Designing a minibinder against a DNA-packaging protein from Hyphomicrobiales

Target sequence: MTALTDFKGQLNITDDEADDAVLTRMITDALDHTGSAIGADAQLSYDELPGGLRRAVLMLAAHFFENREAVLVGVGTNELPFGYADLIAPHRKWVF

Starting binder sequence: SNELEKLQSQLEFYQEELADTEELLERIREKKYAAEHSPDDSPEIRKEYERLKRLEGNIEDSIKDMKAEIEELERQIEELQQ

This is the structural model for those sequences.
């Protein structure tokens, strides 16, 4: 009752479970992207993230959802949402 | 001024994020302690302990970075309020 419920709330979806598998995949992709961006060990669990990272994950997942039908703007997202970098900045680990 | 208001909003964001992250750190440390002292000595429990130990370190590093950013924001705000 966490990532999927929060994501549906953010998308303001009133009908619903028809796309749970699609929504879950977008959340998973956003978790993977955010984990790479902050240098974590992978396997981020949404419930074990600070609130800012949870918001970043949902923002990115919503971006994937909104662009799932924009087939000709490259494969996957070409741009991160505005504000995403600010949300992850406190949690970044640096590589040399 | 508009710049001062932006900095004050950023400071509030980082202060709230820091508090949330410190609460998360407490929860992760409790899980780590439970895994460390589990009567179950399975490989799964030891693997969970090592995962939590690394997660704890990542969260601690985030807290350090947030505190540094808060200090910088406080300095900038003070300069604008002179």
């Amino acid at each position: 009752m966490t990532a999927l419920t929060d994501f549906k709330g953010q998308l303001n979806i009133t009908d619903d479970e028809a796309d749970d598998a699609v929504l879950t995949r977008m959340i998973t992709d956003a978790l993977d992207h955010t984990g790479s961006a902050i240098g974590a060990d992978a396997q981020l669990s949404y419930d074990e993230l600070p609130g800012g990272l949870r918001r970043a994950v949902l923002m990115l997942a919503a971006h994937f959802f909104e662009n799932r039908e924009a087939v000709l703007v490259g494969v996957g997202t070409n741009e991160l949402p505005f504000g995403y970098a600010d949300l992850i900045a406190p949690h970044r680990k640096w590589v040399f | 001024s508009n710049e001062l208001e932006k900095l004050q909003s950023q400071l509030e964001f980082y202060q709230e994020e820091l508090a949330d992250t410190e609460e998360l750190l407490e929860r992760i440390r409790e899980k780590k302690y439970a895994a460390e002292h589990s009567p179950d000595d399975s490989p799964e429990i030891r693997k969970e302990y090592e995962r939590l130990k690394r997660l704890e370190g990542n969260i601690e590093d985030s807290i350090k970075d947030m505190k540094a950013e808060i200090e910088e924001l406080e300095r900038q705000i003070e300069e604008l309020q002179q």

Every structure and binding outcome described here is a computational prediction, not a measurement.

Variant 1. Is binding impaired by mutating the starting binder's Lys31 to Phe and Ser62 to Thr? Prediction: Yes, impaired. Lys31, on helix 1, forms a salt bridge with target Glu48, and Ser62, on helix 2, hydrogen-bonds to target His91. Phe cannot pair with a charge, while Thr keeps the hydroxyl but adds a methyl that may crowd it. The variant has no reliable pose, so these explanations are inferences. The starting design remains the running best.

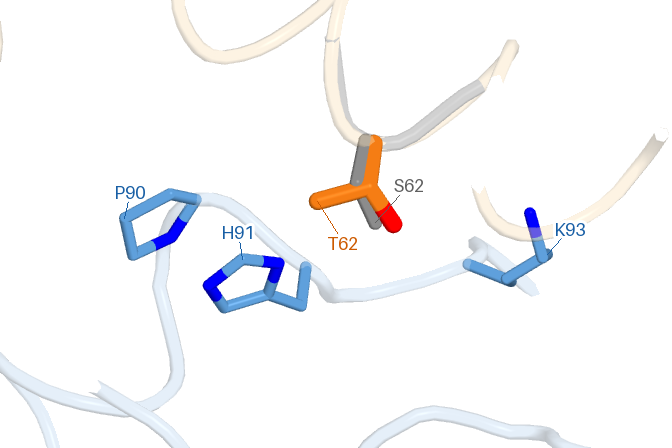
Ser62 to Thr, overlaid on the earlier pose near target Pro90, His91 and Lys93, with the old side chain gray, the new one orange and target residues blue. Here and below, any dashes link polar atoms that lie close in one sampled model; a bond that most other predictions lack is treated as absent in the text.

Variant 2. Is binding lower or higher after Arg27 to Tyr and Ser62 to Pro? Prediction: Lower. Tyr removes a positive charge from helix 1 that sits unfavorably near target Arg54. Pro, however, cannot make the side-chain hydrogen bond to target His91 and tends to disrupt helices, which may outweigh any relief. The new contacts are uncertain, and neither mutation is kept.

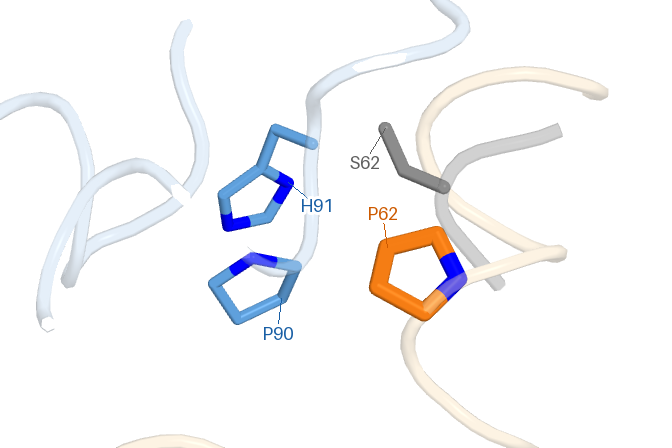
Ser62 to Pro, with target Pro90 and His91.

Variant 3. Is the variant with Phe13 to Met and Lys31 to Trp worth synthesizing for tighter binding? Prediction: No, it probably binds worse. Phe13, on helix 1, rests against target Leu87, and flexible Met may fill that space less well. Trp cannot form the salt bridge to target Glu48. With no dependable model of the complex, either change could be responsible.

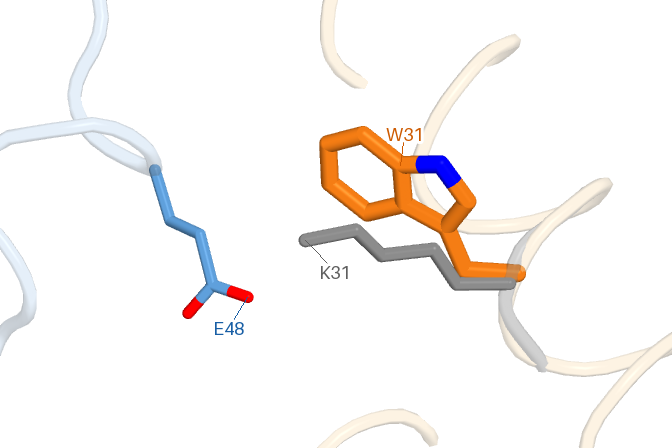
Lys31 to Trp, overlaid on the earlier pose beside target Glu48.

Variant 4. With Tyr14 to Lys and Arg27 to Leu, would the binder lose grip on the target? Prediction: Yes, its grip would loosen. Tyr14, on helix 1, lies against target Pro90, and aromatic rings are good partners for proline. Losing that ring may cost more than Leu gains by removing the repulsion with target Arg54, though the variant cannot be placed with confidence.

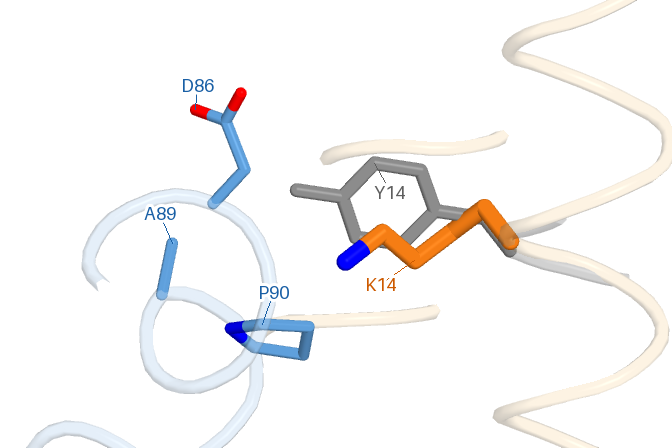
Tyr14 to Lys, overlaid on the earlier pose near target Asp86, Ala89 and Pro90.

Variant 5. Would swapping the running best for a variant with Arg51 to Glu and Arg54 to Glu improve our hit? Prediction: No, a setback. On helix 2, binder Arg51 forms a salt bridge with target Glu48, while binder Arg54 has no consistent partner. No clear pose emerges, but two new acids facing an acidic target loop would plausibly be repelled.

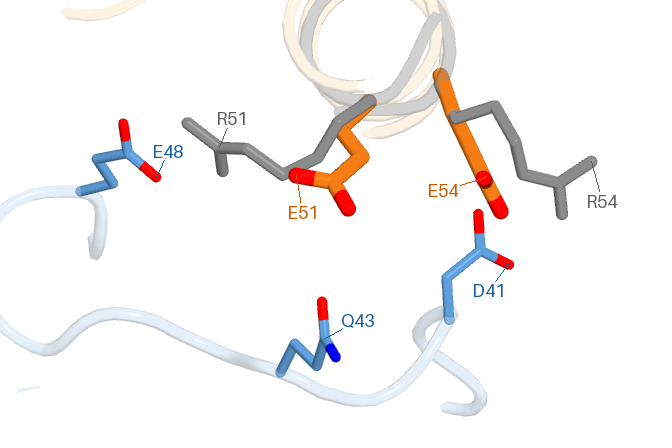
Arg51 to Glu and Arg54 to Glu, overlaid on the earlier pose near target Asp41, Gln43 and Glu48.

Variant 6. What is the binding consequence of Arg54 to Lys and Asp65 to Asn? Prediction: Enhanced binding. Where binder Arg54 had no consistent contact, Lys54 lies against target Asp41 and forms a salt bridge with it. Further along helix 2, Asp65 only grazed target Pro90, whereas Asn65 hydrogen-bonds to its backbone, probably because an amide can donate to a carbonyl and a carboxylate cannot. Either mutation or both may account for the gain, and both enter the running best.

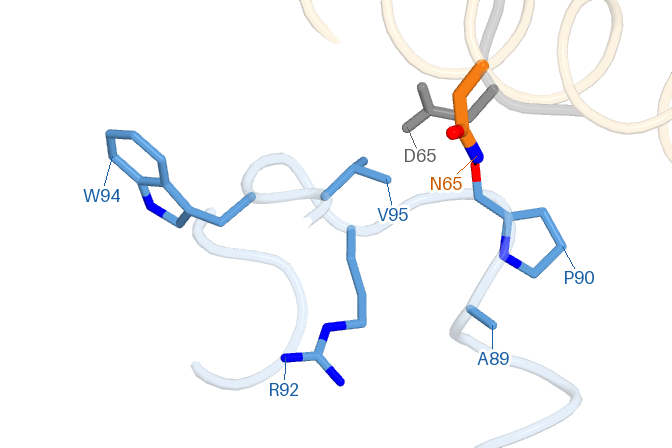
Asp65 to Asn, with target Ala89, Pro90, Arg92, Trp94 and Val95.

Variant 7. Is binding impaired by Leu24 to Phe and Ser62 to Glu? Prediction: Yes, severely. Leu24, on helix 1, nestles against target Glu48, Leu49 and Pro50, while Ser62 both touches and hydrogen-bonds to target His91. Both replacements are larger and may not fit, although no trustworthy pose shows this. The running best stays at variant 6.

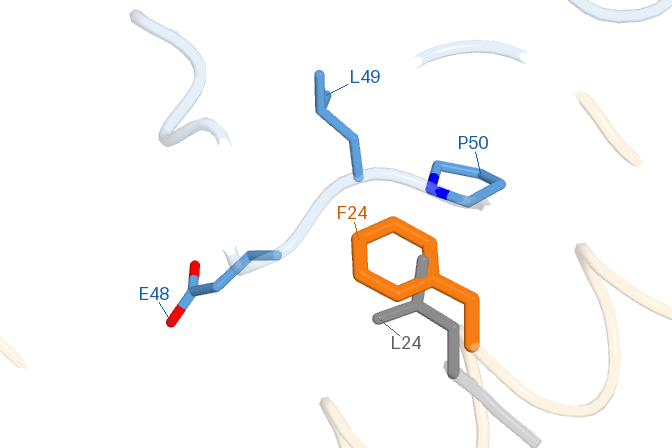
Leu24 to Phe, with target Glu48, Leu49 and Pro50.

Variant 8. Is binding lower or higher after Leu24 to His and Asn65 to Ile? Prediction: Much lower. His brings a flat, polar ring to the spot where Leu meets target residues 48 to 50, and the Ile side chain cannot hydrogen-bond to the backbone of target Pro90. The binding mode becomes uncertain, perhaps because both contacts suffer at once.

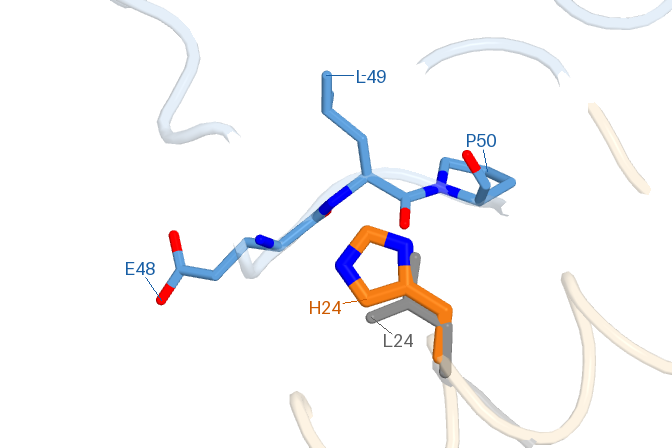
Leu24 to His, overlaid on the earlier pose near target Glu48, Leu49 and Pro50.

Variant 9. Is the variant with Arg27 to Gln and Lys31 to Pro worth making for tighter binding? Prediction: No, it probably binds far worse. Gln removes the like charge near target Arg54, but Pro gives up the salt bridge to target Glu48 and may distort helix 1. No convincing pose is found. Each Arg27 substitution so far comes with a second mutation, so its own effect is unknown.

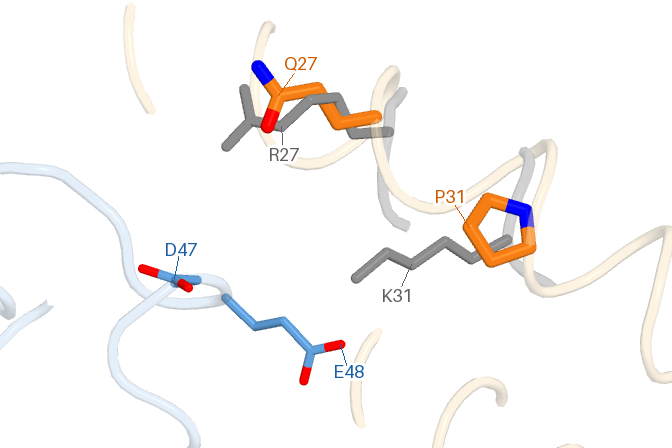
Lys31 to Pro and Arg27 to Gln, overlaid on the earlier pose near target Asp47 and Glu48.

Variant 10. With Glu17 to Asp and Ile28 to Ala, would the binder lose grip? Prediction: Yes, its grip would loosen. Glu17, on helix 1, hydrogen-bonds to the backbone of target Gly52 and to target His91. Asp keeps the charge but is one carbon shorter and may not reach both. Ala also trims the side chain that leans on target Glu48. The resulting contacts are unresolved.

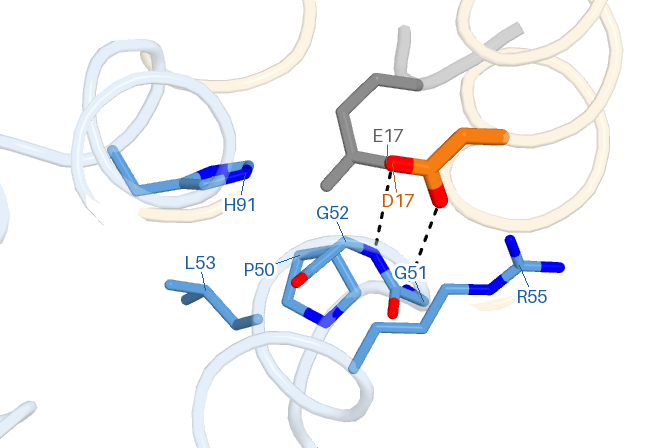
Glu17 to Asp, with target Pro50, Gly51, Gly52, Leu53, Arg55 and His91.

Variant 11. Would a variant with Glu17 to Gln and Lys31 to Arg improve on the running best? Prediction: No, a major setback. Gln keeps the length of Glu but loses its charge, possibly weakening the hydrogen bonds to target Gly52 and His91. Arg could in principle still pair with target Glu48. Without a reliable pose, the old contacts do not fully explain so large a drop from such conservative changes.

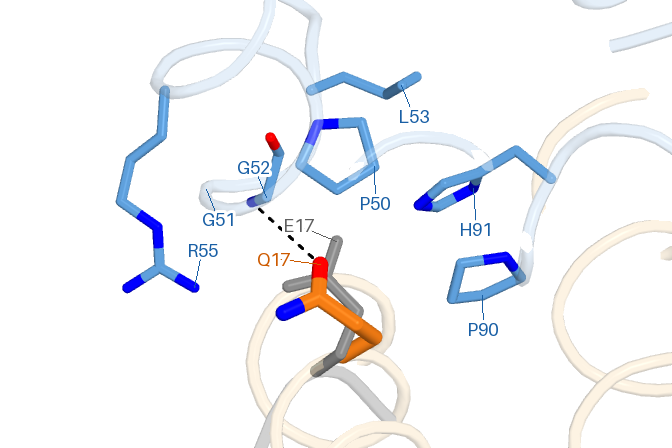
Glu17 to Gln, with target Pro50, Gly51, Gly52, Leu53, Arg55, Pro90 and His91.

Variant 12. What do Leu24 to His and Lys54 to Phe mean for binding? Prediction: Greatly reduced binding. Phe cannot keep the salt bridge to target Asp41, and His again replaces the Leu that fits against target residues 48 to 50. The pose is uncertain, but all three variants with a ring at position 24 fare much worse, suggesting that the shape of Leu matters.

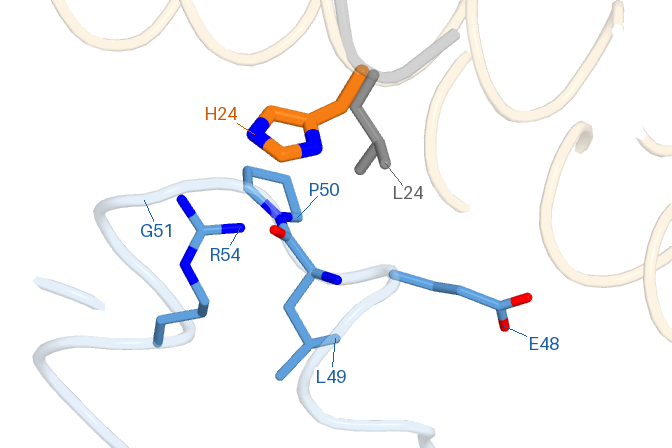
Leu24 to His, with target Glu48, Leu49, Pro50, Gly51 and Arg54.

Variant 13. Is binding impaired by Lys31 to Ala and Leu55 to Gln? Prediction: Yes, strongly. Both binder residues meet target Glu48, Lys31 through its charge and Leu55, on helix 2, through nonpolar contact. Ala removes the charge and Gln makes the neighboring surface polar. Weakening both holds on one residue may explain why the model finds no dependable placement.

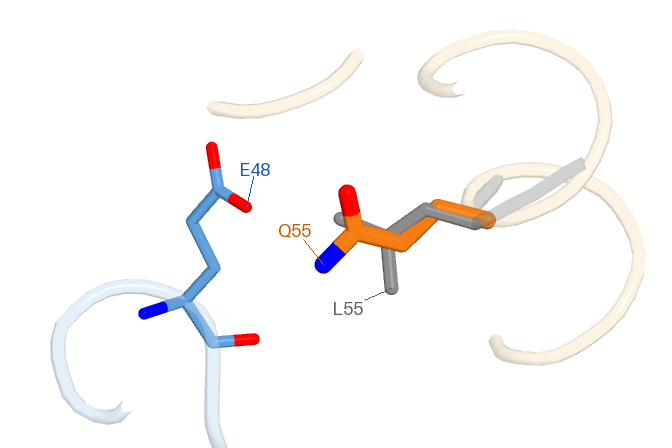
Leu55 to Gln, overlaid on the earlier pose beside target Glu48.

Variant 14. Is binding lower or higher after Phe13 to Ala and Lys54 to Tyr? Prediction: Lower. In the running best, Phe13 covers target Leu87 and Pro90, a nonpolar patch that Ala is probably too small to fill. Tyr lacks the charge that pairs with target Asp41. The new arrangement is unclear, and the two effects cannot be separated.

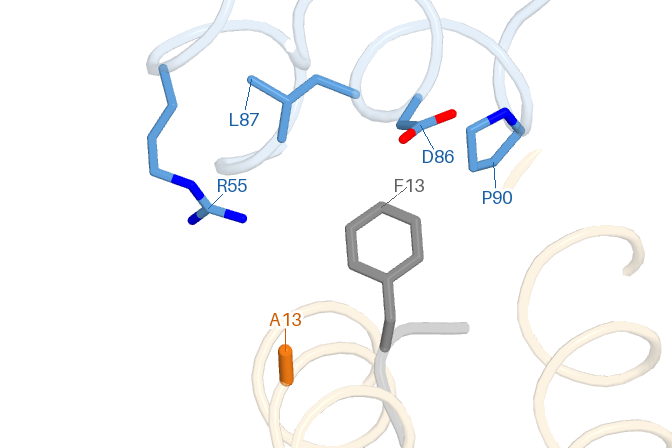
Phe13 to Ala, with target Arg55, Asp86, Leu87 and Pro90.

Variant 15. Is the variant with Lys54 to Arg and Ile59 to Tyr worth synthesizing for tighter binding? Prediction: Yes, it likely binds far better. Ile59, on helix 2, had no consistent target contact. Tyr59 lies against target Pro50 and His91 and hydrogen-bonds to the backbone of target Glu48, a role suited to a long ring tipped with a hydroxyl. Binder Arg54 still touches target Asp41, trading the salt bridge for a backbone hydrogen bond. Elsewhere, binder Glu17 and Asp20 gain contact with target Pro50, and binder Asn58 hydrogen-bonds to target Asp41. Binder Ile28 leaves target Glu48, and binder Arg27 no longer crowds the charge of target Arg54. Since position 54 merely returns to its starting residue, Tyr59 is the likelier cause, but it is not tested alone. This becomes the running best, with Asn65 retained.

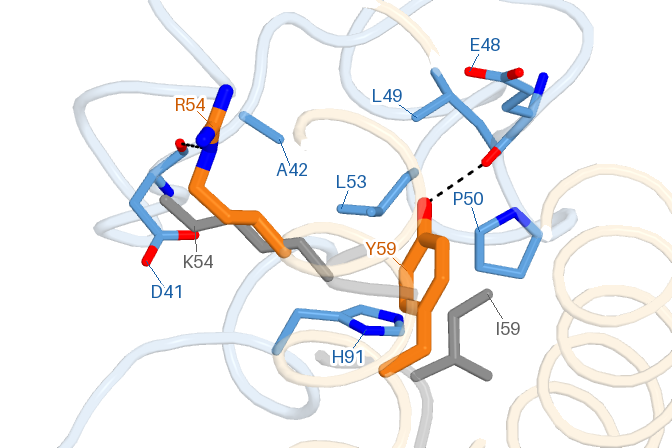
Ile59 to Tyr and Lys54 to Arg, with target Asp41, Ala42, Glu48, Leu49, Pro50, Leu53 and His91.

Variant 16. With Glu17 to Gly and Leu55 to Asn, would the binder lose grip? Prediction: Yes, its grip would loosen sharply. Glu17 now touches target Pro50, Pro90 and His91 and hydrogen-bonds to target Gly52 and His91. Gly has no side chain to do this and favors helices poorly, while polar Asn is probably a poor substitute for Leu against target Glu48. No credible pose remains, and neither mutation is kept.

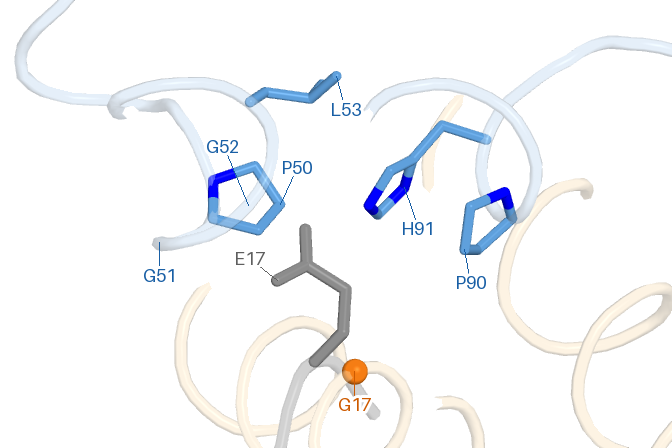
Glu17 to Gly, with target Pro50, Gly51, Gly52, Leu53, Pro90 and His91.

The best design overall is variant 15, which differs from the start only by Ile59 to Tyr and Asp65 to Asn. It has a confidently modelled interface and is predicted to bind far better than the starting design.

Its sequence: SNELEKLQSQLEFYQEELADTEELLERIREKKYAAEHSPDDSPEIRKEYERLKRLEGNYEDSIKNMKAEIEELERQIEELQQ

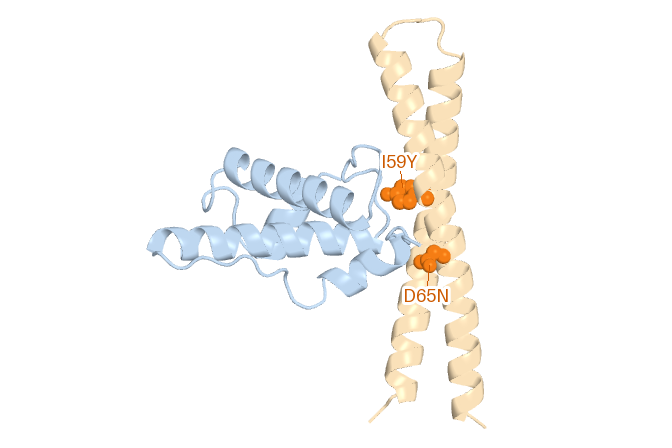
The whole final complex, with the target pale blue, the binder pale orange and the side chains that differ from the start as orange spheres.

The predictions favor a binder that covers the target's Glu48 to Gly52 stretch together with its Leu87, Pro90 and His91. Nonpolar contact comes from binder Phe13, Tyr14 and Met66 around target Pro90, and from binder Leu24 and Leu55 at the Glu48 loop. Binder Tyr59 spans the two regions with its ring and adds a backbone hydrogen bond.

Among the binder's polar positions, the predictions favor a full-length acid at 17, a small hydroxyl at 62 and a neutral amide at 65, serving target Gly52, His91, Pro90 and Trp94. They also favor Lys31 and Arg51 facing target Glu48, and Arg or Lys at 54 facing target Asp41. Binder Asn58 and Asp61 complete this edge by engaging target Lys93.

They disfavor acids at 51 and 54, rings at 24, 31 or 54, polar residues at 55, loss of the aromatics at 13 and 14, proline within the helices, and even conservative changes at 17 and 62. Because every variant carries two mutations, these are patterns across variants, and the contribution of each single residue remains an inference.